# Editing a minibinder against GTP pyrophosphokinase

Our target was GTP pyrophosphokinase from Bacillales.

Target sequence: VRIVTSFIDDVYKLKEHIEQREDIRMIRVKDYIQDPKMSGYKSLHLIVETQVILSNEIIWVPAEIQIRTSAMDFWASTEHKLNYKYQGETIPEDAQQQLIELAKASSLMDKEMSRLRTKLLAN

Starting binder: GRRVRVADVELPNGDTVTVDVDDDGVTATIRTPDVDDPSAPDDIAYALLAAAAIQLILTDDPDAREIRDADGNVLVSVDDDGNVTVDDARLQ

Backbone model:
Amino acid sequence: VRIVTSFIDDVYKLKEHIEQREDIRMIRVKDYIQDPKMSGYKSLHLIVETQVILSNEIIWVPAEIQIRTSAMDFWASTEHKLNYKYQGETIPEDAQQQLIELAKASSLMDKEMSRLRTKLLAN
Amino acid sequence: GRRVRVADVELPNGDTVTVDVDDDGVTATIRTPDVDDPSAPDDIAYALLAAAAIQLILTDDPDAREIRDADGNVLVSVDDDGNVTVDDARLQ
Repeated sequence: VRIVTSFIDDVYKLKEHIEQREDIRMIRVKDYIQDPKMSGYKSLHLIVETQVILSNEIIWVPAEIQIRTSAMDFWASTEHKLNYKYQGETIPEDAQQQLIELAKASSLMDKEMSRLRTKLLAN
Repeated sequence: GRRVRVADVELPNGDTVTVDVDDDGVTATIRTPDVDDPSAPDDIAYALLAAAAIQLILTDDPDAREIRDADGNVLVSVDDDGNVTVDDARLQ
């Protein structure tokens, strides 16, 4: 499951909501927002099990929840498309570094959007 | 791989869960949820259930066409044509 949020704080608020549910088991948290992948990829990954009721039994199905902002999602989908169109080969190191700098710009957008929400909505 | 849209599930609050199949499997997506809306945790649970149901069907398990709560109420069903139905009575 992919959840795309408007604001960075919403990512962690949704994680808290998921943690409170009895029909979802939290197995592991991978916080690539705090510790980005070397590519520049940022997202929150939750490894979970969800309850599924079949005709004769109850089972727990493994699933992954990915929670990210619209800016993170744009970067991730665009980076994936670039890698695919480069014929599946590893992109050049200078292009990889440019993607890392774009990931920093994405993070700045998230920070500024959160600052604007605080200013306008006075939470 | 290409992403193919296989279902749209409309929730009672008007939010849409989109379901896609790609090389990585089944993905349900919720965009820009209102995290202060009391329904937000339920929307996430229904997205998980929809994705799990479709994934079980893709593994050729005929018993996987329904997702029920702990009380046995049908929450999600997938018909023989692949249409997904979510039971609004539980979503509130």

Every structure and binding outcome here was predicted by computer, and none was measured.

## T27E/L49R/D61R

We began with three charged replacements. The binder's strand residue Thr27 lay against target Arg2, its helical Leu49 grazed target Gln51, and its loop residue Asp61 had no lasting partner.

Computed binding went up, and this became the working design. Each new side chain formed a salt bridge with the target: Glu27 to Arg2, Arg49 to Asp23, and Arg61 to Glu57. Charge pairing probably helped, despite Arg49 sitting near the target's positive Arg21. Binder Arg68 also gained a backbone hydrogen bond with target Ile53.

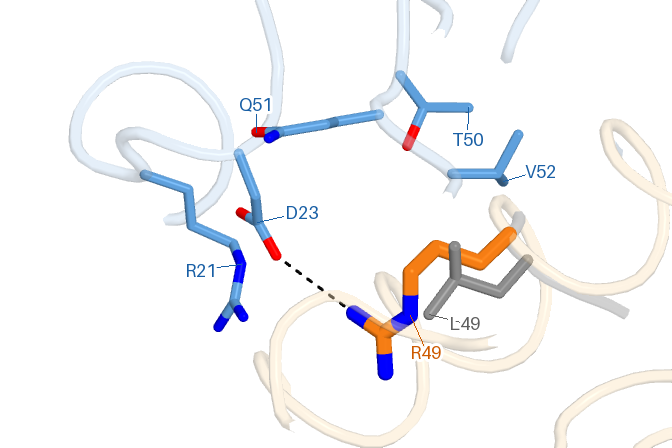
L49R, with the old side chain in gray, the new in orange, and target residues including Arg21, Asp23 and Gln51 in blue. Dashes in these pictures mark polar contacts in a single prediction; only those that persist from model to model count as bonds in the text.

## L48F/R61E

Binder Leu48 reached from the helix into a hydrophobic patch of target Val1, Ile24, Val48, Thr50 and Ile65. Binder Arg61 touched target Leu54 and paired with Glu57.

The variant was predicted to weaken binding, so it was set aside. Phe48 no longer met target Val48 or Thr50, and Glu61 lost the salt bridge. A flat ring may have fitted the patch poorly, or the charge reversal may have been responsible.

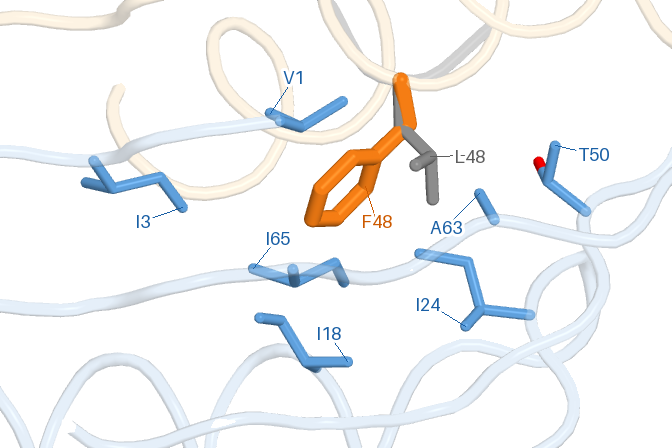
L48F among target residues including Val1, Ile24, Thr50 and Ile65.

## D42Y/A52L

Along the same binder helix, Asp42 formed a salt bridge with target Arg21, and Ala52 rested on target Val61.

The result was a predicted loss, and neither edit stayed. Leu52 extended to target Ala63, but Tyr42 only brushed Arg21. The added hydrophobic contact perhaps could not repay the missing charge pair.

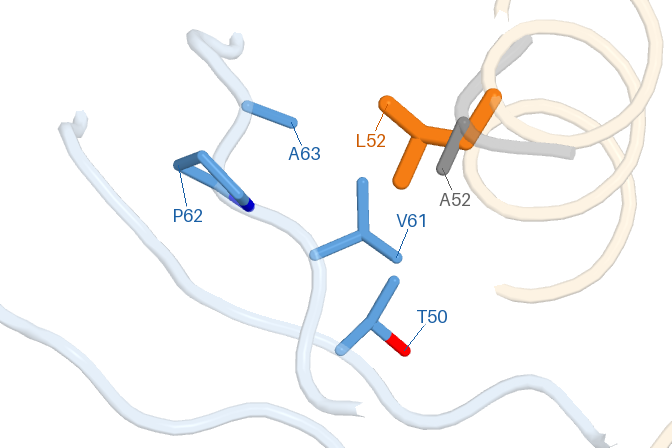
A52L beside target Thr50, Val61, Pro62 and Ala63.

## P33G/A45R/A47G

In the working design, loop residue Pro33 had no persistent contact. On the helix, Ala45 leaned against target Arg21, and Ala47 just reached target Val1.

Computed binding went down, and the variant was dropped. Arg45 put a positive charge against target Arg21, Gly33 skimmed target Ser6, and Gly47 engaged nothing. Crowding or repulsion at position 45 was one plausible cause; another was glycine, which tends to loosen a helix.

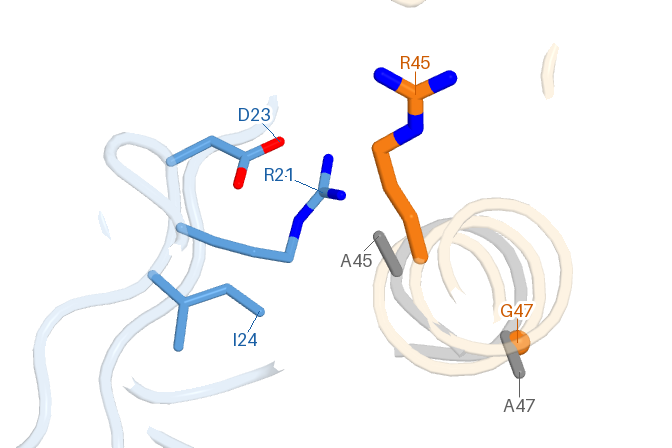
A45R and A47G with target Arg21, Asp23 and Ile24.

## A53G/A64I

Next came two binder alanines with only glancing contacts: Ala53 in the helix, by target Val52, and Ala64 in a loop, by target Leu54.

This pair was predicted to be advantageous and joined the working design. Gly53 remained peripheral, while Ile64 settled against target Leu54, a contact that binder Arg61 gave up. Binder Arg49 gained a hydrogen bond to the backbone of target Gln51. A hydrophobic partner for Leu54 was a reasonable explanation, although neither edit was tried alone.

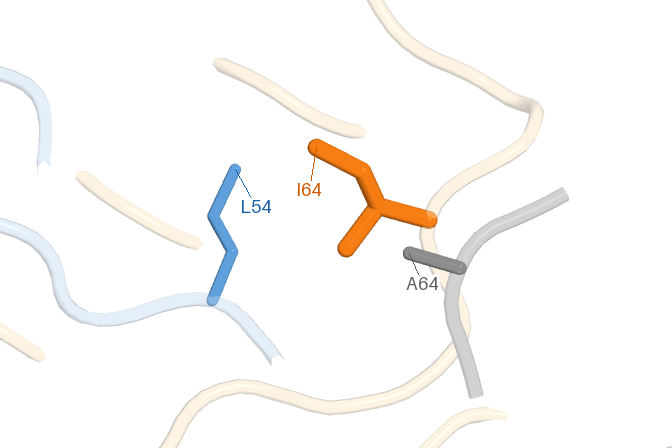
A64I next to target Leu54.

## D88E

This edit lengthened an acidic side chain in a binder loop, where Asp88 made no sustained contact with the target.

It was predicted to strengthen binding and was carried forward. Glu88 did not engage the target either. Elsewhere, binder Thr29 gained contact with target Arg2 and binder Arg68 with target Ile53, while binder Ile30 lost target Val1. These indirect shifts offered no clear explanation.

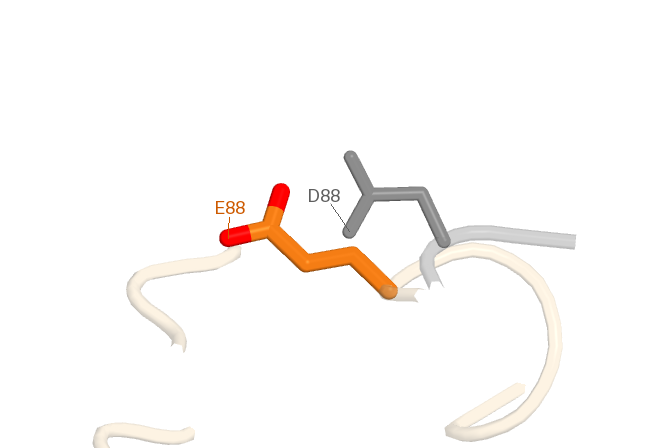
D88E, with no target residue near enough to draw.

## V19I/S39A

Neither Val19, in a binder strand, nor Ser39, in the helix, had a regular partner on the target.

Computed binding was essentially unchanged, and the working design stood. Both replacements stayed out of the interface, which may be why they were predicted to be tolerated, even though binder Thr29 slipped off target Arg2.

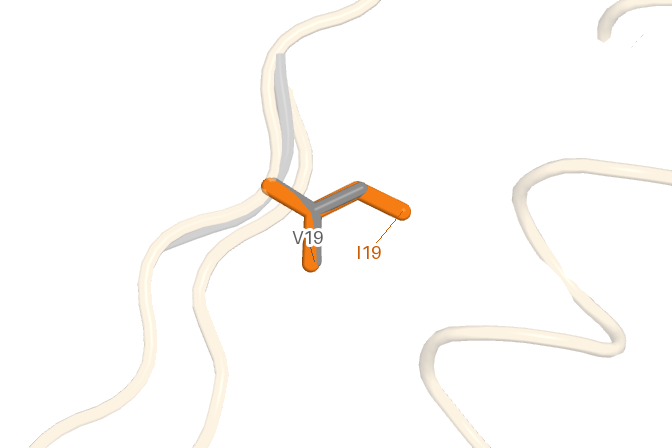
V19I, with no target residue within drawing distance.

## I30W/L48S/D69M

Binder Ile30 paired with a target strand through backbone hydrogen bonds to Arg2 and Val4, and lay against its Ile3. Binder Leu48 occupied the hydrophobic patch, and loop residue Asp69 lightly touched target Ile53.

The predicted loss was large, and all three edits were discarded. Trp30 and Met69 held no stable contacts, and Ser48 only grazed target Thr50. Losing both the strand pairing at position 30 and the leucine's hydrophobic contacts probably undermined the center of the interface.

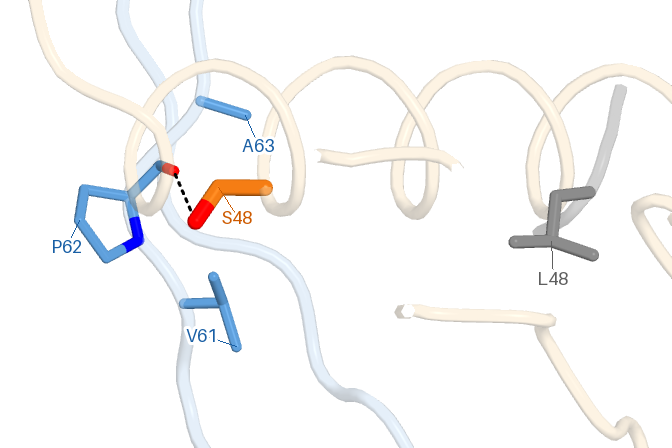
L48S, with the old binder overlaid on the new pose, near target Val61, Pro62 and Ala63.

## A45I/L48M/L56A

These edits all fell on the binder helix. Ala45 touched target Arg21, Leu48 sat in its patch, and Leu56 skirted target Val52, Ile59 and Val61.

The variant was expected to be a weaker binder and was not kept. Ile45 added target Ile24, Met48 added target Ala63, and Ala56 met target Val61, but binder Ile44 lost target Ile18. Extra bulk may have shifted how the helix sat, so new contacts were no guarantee of a gain.

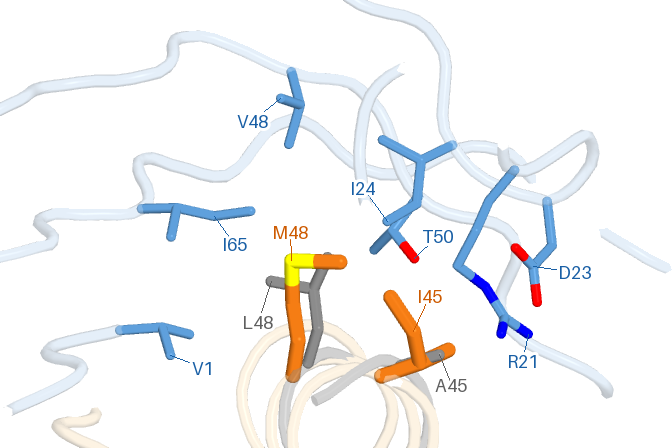
L48M and A45I with target residues including Val1, Arg21, Ile24 and Ile65.

## D42L/E66D/R68A

Binder Asp42, remember, paired with target Arg21. On the binder's fourth strand, Glu66 brushed target Ile53, Leu54 and Ser55, while Arg68 lay against Ile53 and hydrogen bonded to its backbone.

Computed binding fell sharply, leaving the working design in place. Ala68 preserved both interactions and Asp66 stayed marginal, but Leu42 could not form the salt bridge. That was the most visible suspect, though the other edits could have contributed.

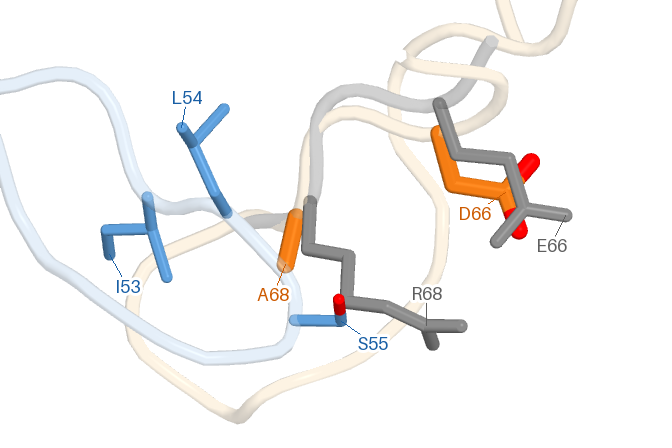
R68A and E66D alongside target Ile53, Leu54 and Ser55.

## D23E/A45D/I54V

The binder's own Asp23, in a loop, and Ile54, in the helix, had no consistent target contacts. Its Ala45 rested against target Arg21.

This combination was predicted to be very damaging and was rejected. Asp45 did form a salt bridge with Arg21, but it also approached the target's negative Asp23, and binder Arg49 lost contact with target Ile53. Positive, hydrophobic and negative replacements had now all appeared in predicted losses, suggesting that position 45 suited a small side chain.

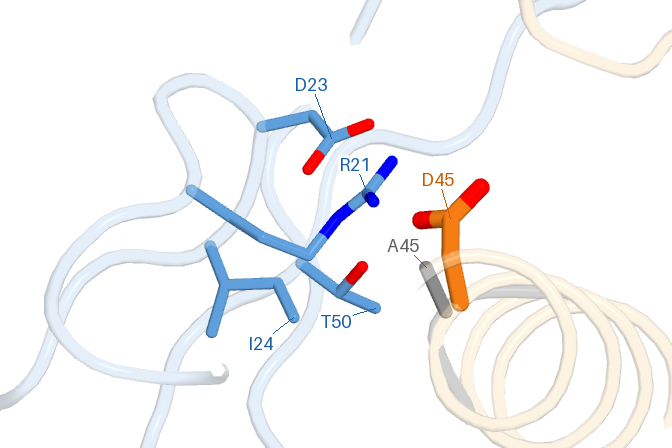
A45D facing target Arg21, Asp23, Ile24 and Thr50.

## P41I/D80A

Early in the binder helix, Pro41 touched target His17, and its backbone hydrogen bonded to target Arg21. Binder Asp80 lay in a loop outside the interface.

The edits were predicted to weaken binding and were left behind. Ile41 touched both target residues but lacked the hydrogen bond, binder Ile44 lost target Ile18, and Ala80 found no partner. Proline may have set the local geometry of the helix.

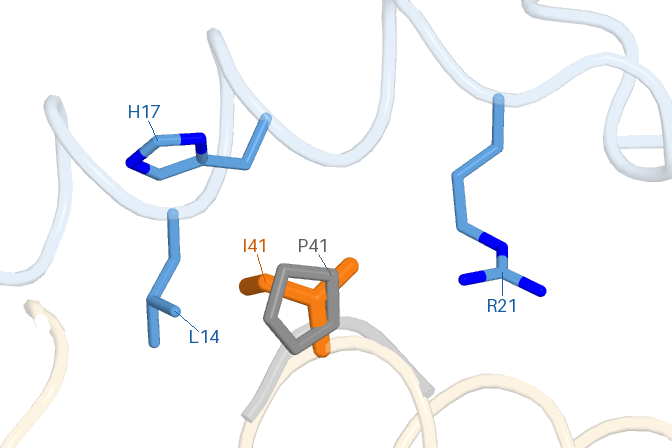
P41I near target Leu14, His17 and Arg21.

## R31N/T32M/V35I

Binder Arg31, at the end of the pairing strand, touched target Val4 and formed a salt bridge with target Asp73. In the following loop, Thr32 hydrogen bonded to the Val4 backbone, while Val35 met the target helix at Asp10, Lys13 and Leu14.

Computed binding dropped, so the working design stayed. Met32 added contacts with target Ile3 and Leu14, but Asn31 lost the salt bridge, and Ile35 lacked valine's backbone hydrogen bond to target His17. Those polar losses may have outweighed the new packing.

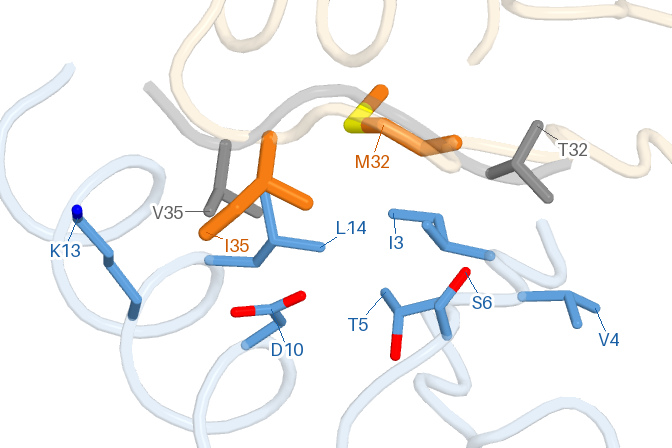
V35I and T32M with target residues including Ile3, Val4, Lys13 and Leu14.

## I44E

Here a single edit changed Ile44, which pointed from the binder helix toward target Ile3 and Ile18.

It brought a predicted loss and was not adopted. Glu44 retained Ile3 but lost Ile18, and binder Arg49 and Arg68 both lost packing against target Ile53. The likely cost was placing a charge among hydrophobic side chains.

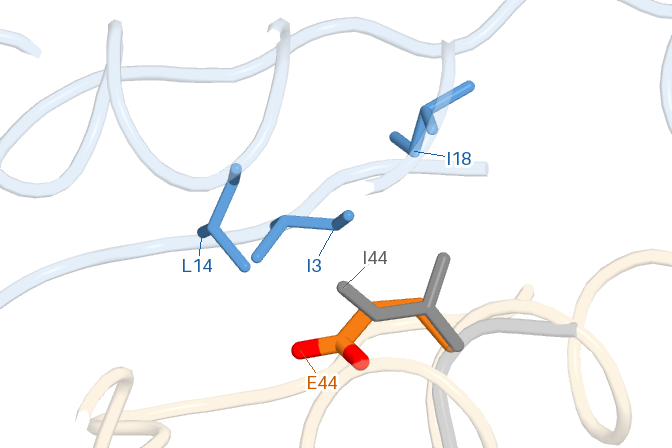
I44E among target Ile3, Leu14 and Ile18.

## P41I/Q55G

Binder Pro41, the partner of target His17 and Arg21, again became isoleucine. This time helical Gln55, which had no enduring target contact, also changed.

The variant was expected to be a far weaker binder and was dropped. Again the hydrogen bond to Arg21 disappeared, as did binder Ile44's contact with target Ile18. Gly55 had no partner, so contacts did not explain the larger fall; glycine may have destabilized the helix.

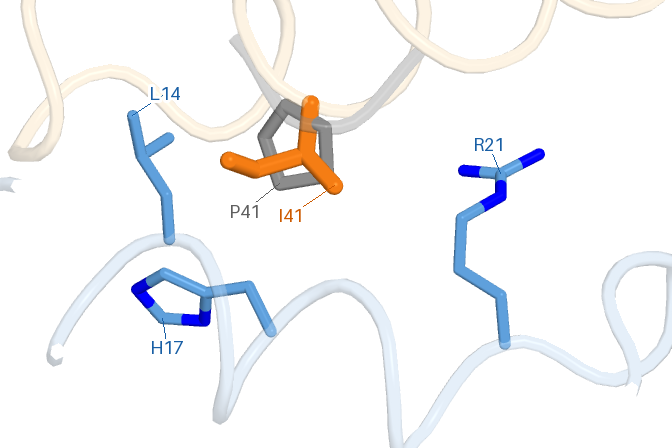
P41I with target Leu14, His17 and Arg21.

## D42E/I67Y

Binder Asp42 held its salt bridge to target Arg21, and Ile67, on the binder's fourth strand, lay against target Val52.

Computed binding went down steeply, and neither edit was retained. Glu42 kept the bridge, and Tyr67 spread across target Val52, Ile53 and Leu54. However, binder Arg49 lost its hydrogen bond to target Gln51, and both it and binder Arg68 lost packing against Ile53. The ring may have displaced its neighbors, though the longer acid could also have mattered.

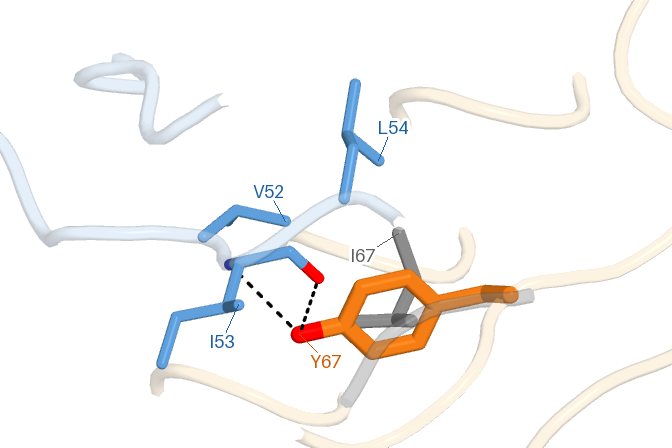
I67Y against target Val52, Ile53 and Leu54.

## T27E/L49R/A53G/D61R/A64I/D88E

The best design overall carried these six edits and was predicted to bind far more strongly than the start.

Final binder: GRRVRVADVELPNGDTVTVDVDDDGVEATIRTPDVDDPSAPDDIAYALRAAAGIQLILTDRPDIREIRDADGNVLVSVDDDGNVTVDEARLQ

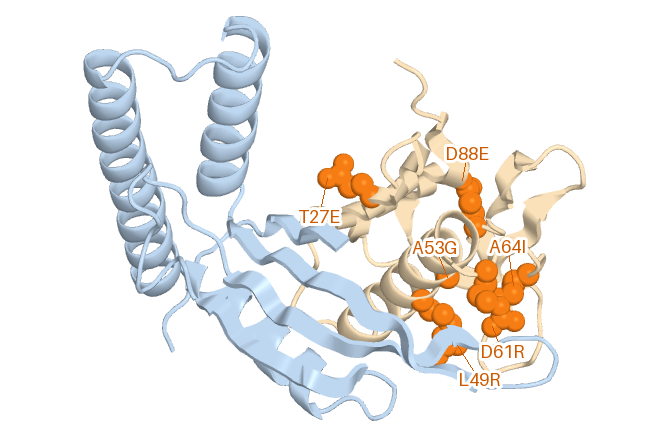
The final complex, with the target pale blue, the binder pale orange, and side chains that differ from the start as orange spheres.

So what did this target want? The predictions favored backbone pairing from binder residues 28, 30 and 32 to target Arg2 and Val4, and from binder residue 68 to target Ile53. They favored aliphatic binder side chains on the hydrophobic surfaces: Ile44 and Leu48 in the center, Ile64 and Ile67 at target Leu54 and Val52. Around these, they favored complementary charges, with binder Glu27, Arg31, Asp42 and Arg49 facing target Arg2, Asp73, Arg21 and Asp23, respectively.

They also favored keeping binder Pro41 and a small Ala45, and avoiding a negative charge at 44 or aromatic rings at 30, 48 and 67. Of those cautions, only the one at position 44 rested on an edit tried alone.